User: The target is the hypervirulence associated TUDOR domain-containing protein from the Pseudomonas syringae group.

Target sequence: MTTAFKVGDAVRWNSEAGEIHGKVTKVHVKDVEFMGKQRPASKDEPQFEVKSDKTGHLAMHHAEALKRA

Starting minibinder: SSPKERLDKEIDDFWEDLGQYLGQYDENDIEDVRMLLRMIREFLRKYGVKPSNKRAKKIFKVQRRLERRLRELERQ

Computed backbone of the complex, before any changes:
């Protein structure tokens, strides 16, 4: 199985507060609970759990929202 | 660093986290809106941030936005 990113990859993504830099901490290929909500995930459309380098805040994004840093 | 510089950093760091939450929450879920409002209110109280603080202007704008949304959801 190959995904666009893997755990440990340095990535960046956009937010209302501007561009965030961080790292992939987990790759979800099955539906997962995040922030109290069920988030759809599959091998074809994985969700990437990411952590801000600056604040440690966790977020979840599809590959399309992430860029390699 | 000065006390002002330390407060400014806390405000900036919180704004970064809040901006990420604003892209992840469900604006149609009243509990998500309540959770974000609690986070904002707790931050403002913890650091004594007043509405006159210009660096926190965006945080207060988001607070007002979420308060309006909460009232809309409560009418349903």

Every structure and binding effect discussed here is a computational prediction, not a measurement.

Is the binder mutant Gly19Asn predicted to improve on the start?

Model: No, it is a large step backward. Binder Gly19, in helix 1, grazes target Ser15, Glu16 and Ala17, and with asparagine no reliable complex emerges. There is probably little room for a side chain. The start remains the baseline.

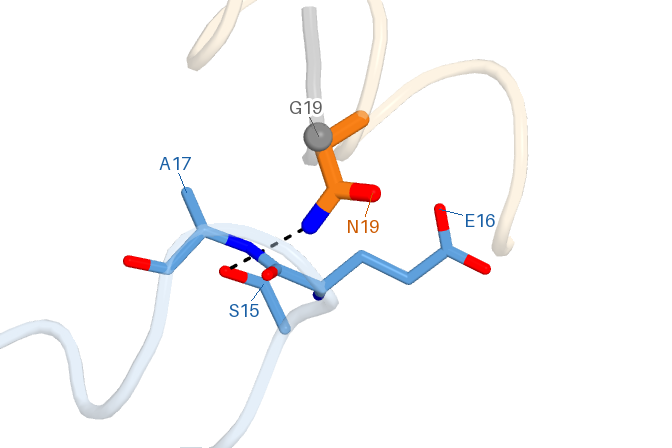
Gly19Asn beside target Ser15, Glu16 and Ala17, with the old residue gray, the new orange and the target's residues blue. Dashes in these pictures mark polar contacts in a single prediction; only those that persist from model to model count as bonds in the text.

User: Would Asp17Tyr make a stronger or weaker binder?

Model: Stronger, by prediction, and it becomes the baseline. This helix 1 position gives up its hydrogen bond to target Thr55, keeps target His57 and reaches target Met35, both plausible partners for a ring. Binder Glu16 now bonds to Thr55, although binder Asp13 loses its salt bridge to target Lys54.

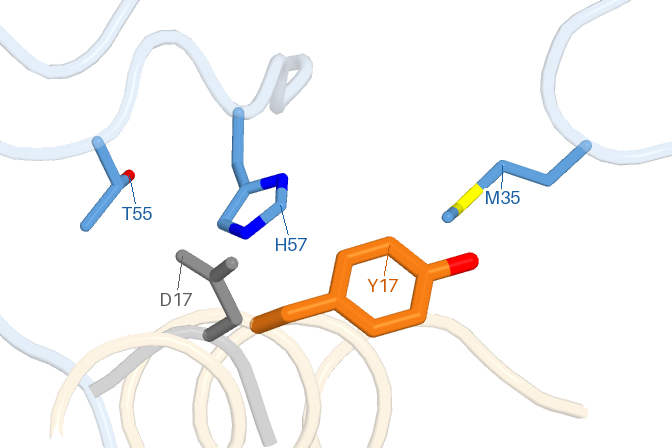
Asp17Tyr with target Met35, Thr55 and His57.

User: Would Trp15Tyr with Arg65His compromise the binder's hold?

Model: Yes, the predicted hold suffers badly, and the binder cannot be placed with confidence. In the baseline, Trp15 lies against target Glu16 and Ala17, while Arg65 in helix 3 forms a salt bridge with that glutamate. Either swap could be responsible.

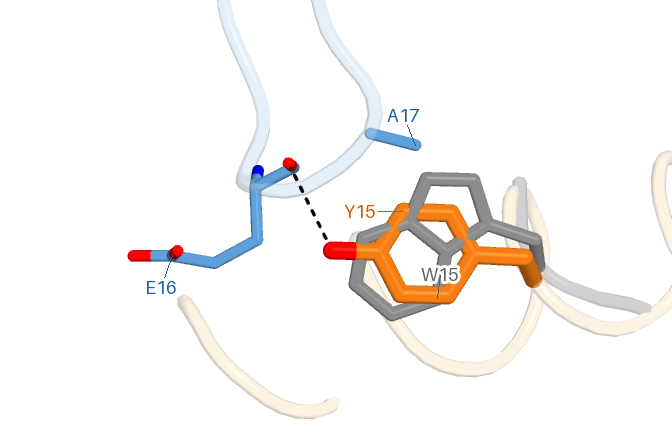
Trp15Tyr with target Glu16 and Ala17.

User: Is Tyr17Ser with Asp32Glu a predicted improvement?

Model: No, it is far worse. Serine hydrogen-bonds to target His57 but loses target Met35, while Glu32 in helix 2 preserves the salt bridge to target Lys37. Losing the ring may be the cost, though neither swap is tested alone.

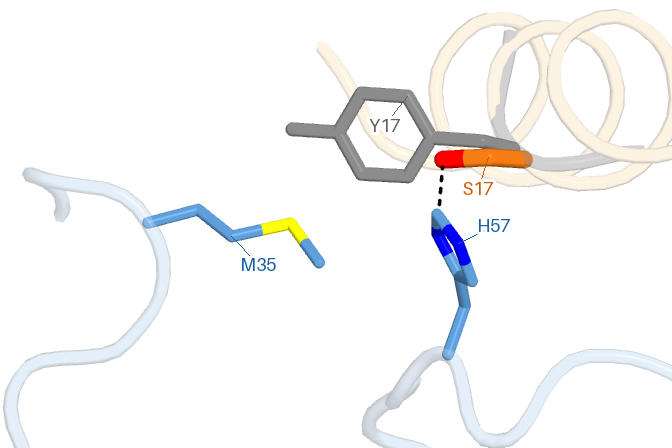
Tyr17Ser with target Met35 and His57.

User: Does Trp15Asn with Tyr17Asn strengthen or weaken binding?

Model: It greatly weakens predicted binding. The two rings cover target Glu16, Ala17, Met35 and His57, whereas neither small, polar asparagine keeps a lasting contact, and the binder sits differently.

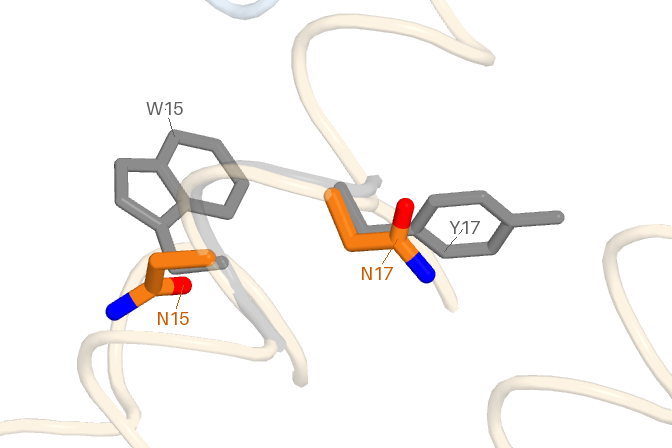
Trp15Asn and Tyr17Asn, with the old binder laid onto the new pose.

User: Would Gln20Phe with Asp32Pro loosen the hold?

Model: Yes, severely, in a prediction that finds no dependable binding arrangement. Phenylalanine cannot replace binder Gln20's hydrogen bond to target Trp13. Proline removes the charge that pairs with target Lys37 and may also distort helix 2.

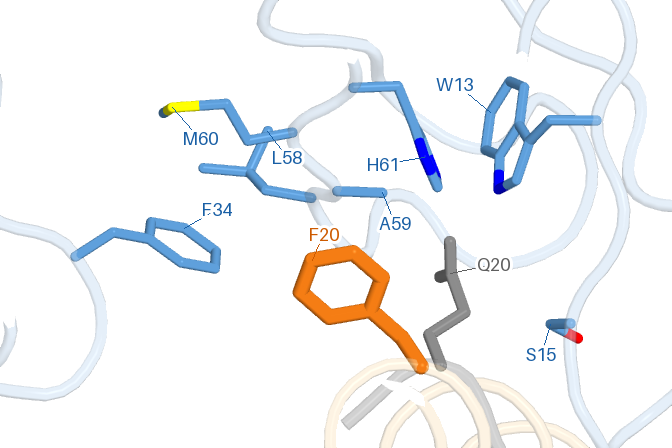
Gln20Phe amid target residues including Trp13, Phe34 and His61.

User: Is Gln20Tyr alone expected to beat the baseline?

Model: No, it falls far behind. Tyrosine leaves target Trp13 and Ile20 for Phe34, Ala59 and His61, and hydrogen-bonds to target Arg39 and the Met60 backbone. Binder Gln24 loses its own bond to that backbone, and binder Arg65 its salt bridge, so the bulky ring seems to displace useful contacts.

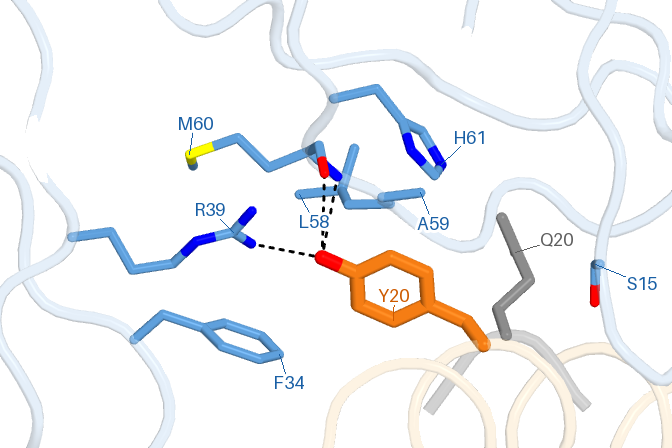
Gln20Tyr amid target residues including Phe34, Arg39, Ala59, Met60 and His61.

User: Would Trp15Leu with Tyr21Leu bind more strongly or more weakly?

Model: Neither; predicted binding is comparable, so the baseline stays. Leu15 only brushes target Ala17, while Leu21 keeps tyrosine's contact with target Met35. New hydrogen bonds, from binder Gln24 to target Arg39 and from binder Tyr25 to the target's Met35 backbone, may offset the lost tryptophan packing.

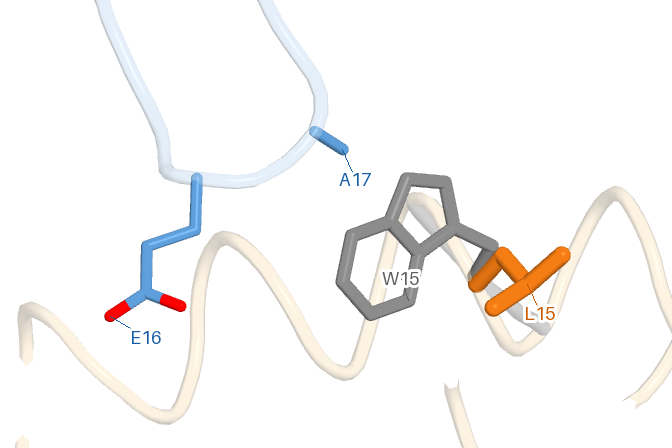
Trp15Leu with target Glu16 and Ala17.

User: Is Asp13Gln likely to compromise the hold?

Model: Yes, the modelled hold weakens. Both side chains rest against target Thr55 from helix 1, so the contacts do not explain the loss.

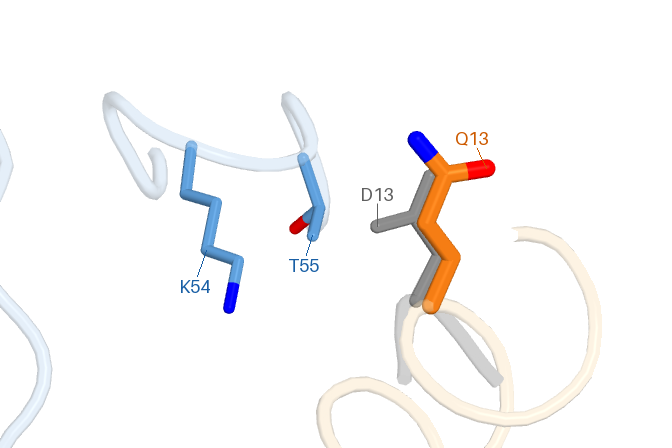
Asp13Gln with target Lys54 and Thr55.

User: Is Lys9Ile with Met35Ile predicted to be an improvement?

Model: Yes, and both swaps enter the baseline. These binder positions, in helices 1 and 2, make no persistent target contact before or after. Any benefit is presumably indirect, perhaps through the binder's own packing.

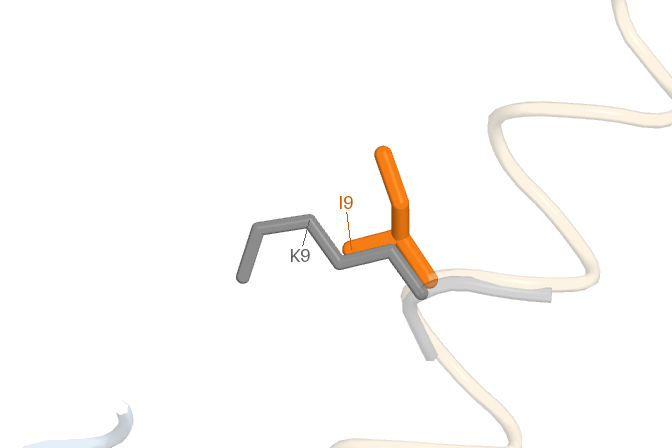
Lys9Ile, with no target residue near enough to draw.

User: Would the reversal Ile9Lys make binding stronger or weaker?

Model: Weaker, as computed, so Ile9 stays. Neither residue steadily touches the target, but with lysine, binder Asp13 loses a hydrogen bond to target His57. This isolates a contribution from Ile9 and leaves that of binder Ile35 unresolved.

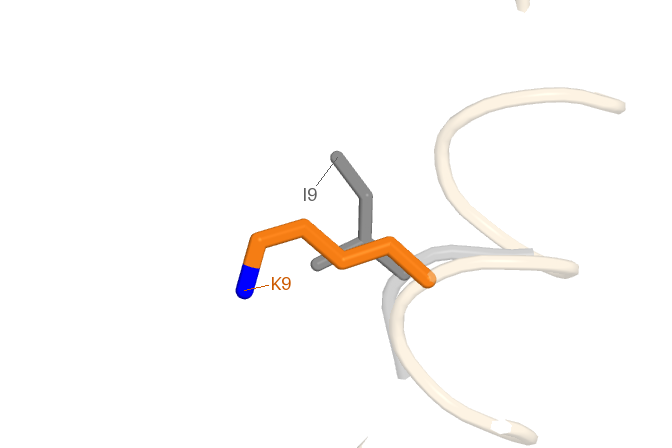
Ile9Lys, with no target residue near enough to draw.

User: Would Gln20Met with Tyr21Leu compromise the hold?

Model: Unlikely; the predicted hold tightens, and this mutant becomes the baseline. Met20 gives up the hydrogen bond to target Trp13, keeps target Ile20 and adds His57 and Leu58. A flexible, nonpolar chain plausibly suits that largely hydrophobic patch. Leu21 still meets target Met35, now joined by binder Tyr25. The credit belongs to the pair of swaps.

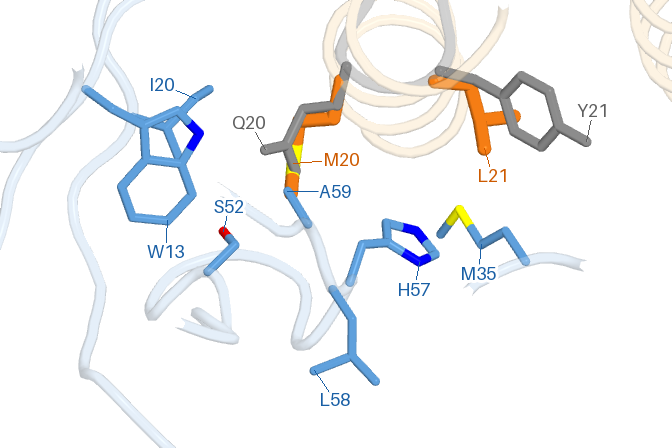
Gln20Met and Tyr21Leu amid target residues including Trp13, Ile20, Met35, His57 and Leu58.

User: Do the predictions make Leu22Asn an improvement?

Model: No, a large step backward. Leu22, in helix 1, sits against target Glu16, which asparagine hardly reaches. Binder Gly19 gains a backbone hydrogen bond to that glutamate, apparently too little to replace leucine's nonpolar packing.

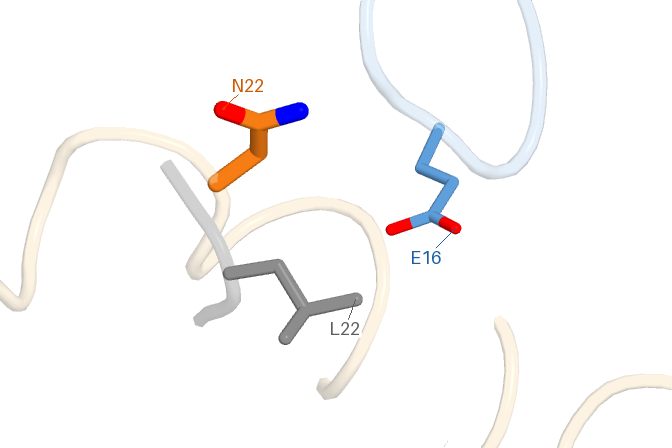
Leu22Asn with target Glu16.

User: Is Tyr17Glu with Met20Gln a stronger or weaker binder?

Model: Weaker, by prediction. Glu17 still touches target His57, and Gln20 recovers the bond to target Trp13 but lets go of His57 and Leu58. That suggests packing matters more than this bond, although removing the tyrosine may also count.

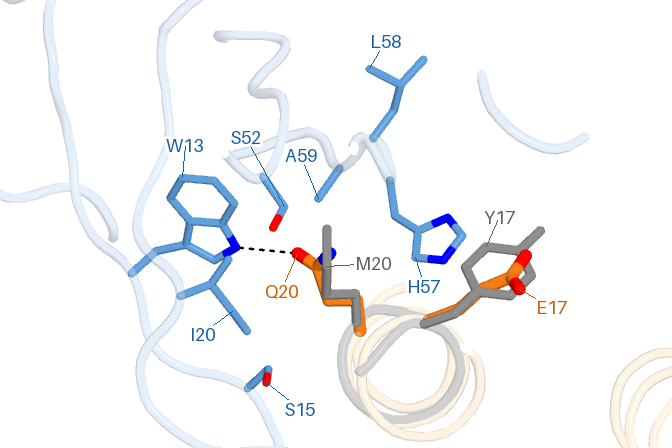
Met20Gln and Tyr17Glu amid target residues including Trp13, Ile20, His57 and Leu58.

User: Would Met20Val with Asp29Asn undermine the hold?

Model: Yes, the computed hold is far weaker. The shorter valine touches target Ile20 and Ala59 but misses His57 and Leu58. In the binder's loop, neutral Asn29 loses the salt bridge to target Lys37. Binder Glu27 also comes close to target Glu16, where like charges may repel.

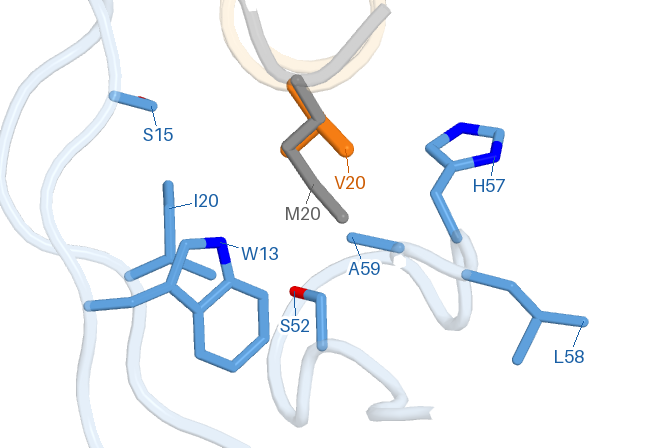
Met20Val amid target residues including Ile20, His57, Leu58 and Ala59.

User: Is Glu16Gln with Asp32Tyr expected to improve on the baseline?

Model: No, it is much worse. Binder Gln16 keeps the hydrogen bonds to target Ser52 and Thr55, but Tyr32 forfeits the salt bridge to target Lys37 and only skims target Met35 and Arg39. The lost charge pair is a plausible cause, though not an isolated one.

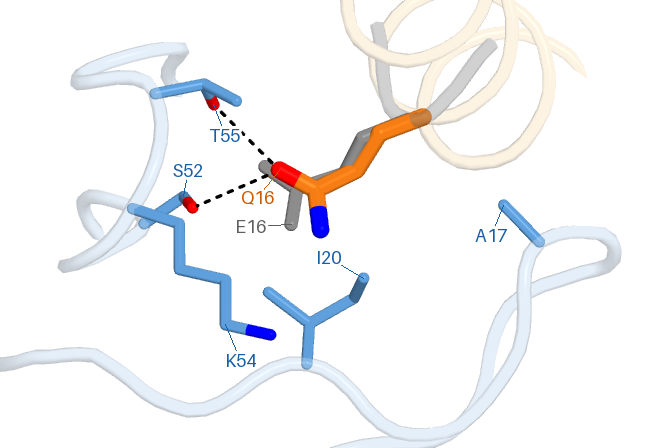
Glu16Gln amid target residues including Ile20, Ser52 and Thr55.

User: Would Gly19Arg with Arg65Met strengthen or weaken binding?

Model: Predicted binding is far weaker, with no trustworthy pose. Arginine probably crowds the target's Ser15 to Ala17 loop, as asparagine may at the same position, and methionine cannot keep binder Arg65's salt bridge to target Glu16.

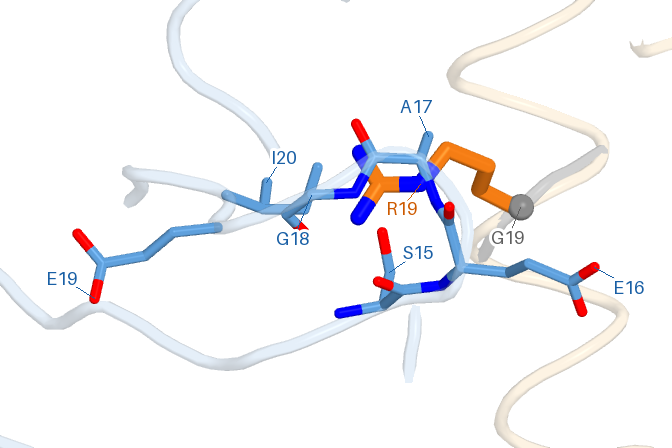
Gly19Arg laid onto the earlier design's pose, beside target residues Ser15 through Ile20.

User: Which design is best overall?

Model: The one carrying Lys9Ile, Asp17Tyr, Gln20Met, Tyr21Leu and Met35Ile. It is predicted to be far better than the start, with a confidently modelled interface.

Final sequence: SSPKERLDIEIDDFWEYLGMLLGQYDENDIEDVRILLRMIREFLRKYGVKPSNKRAKKIFKVQRRLERRLRELERQ

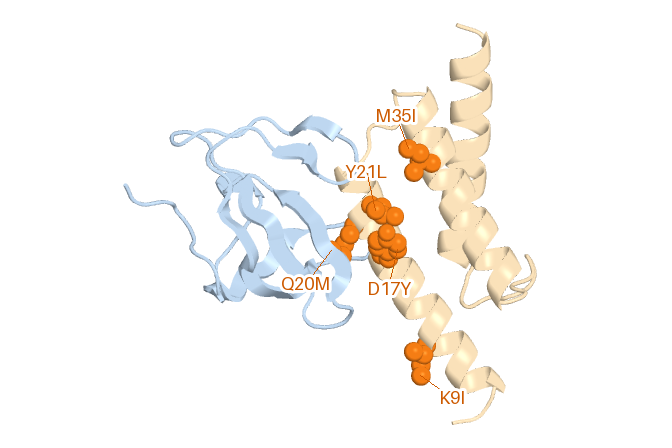
The final complex, with the target pale blue, the binder pale orange and the side chains changed from the start as orange spheres.

User: What does this target want from a binder?

Model: The predictions favor an interface carried by helix 1, with tyrosine at 17 against target His57 and flexible methionine at 20 against target Ile20, His57 and Leu58. Leucine or tyrosine at 21 covers target Met35. Around target Glu16, they favor a tiny residue at binder position 19 between the hydrophobic Trp15 and Leu22, although leucine at 15 is tolerated alongside Leu21. Away from the interface, isoleucine does better than lysine at 9.

The favored design also keeps its charged residues: binder Asp13 bonds to target His57, binder Glu16 to target Ser52 and Thr55, binder Asp29 and Asp32 pair with target Lys37, and binder Arg65 pairs with target Glu16. Of these, only Asp13 is tested alone.

The predictions argue against a larger residue at 19, an aromatic ring at 20, a small polar replacement at 22, and swaps that remove the salt bridges to target Lys37 and Glu16.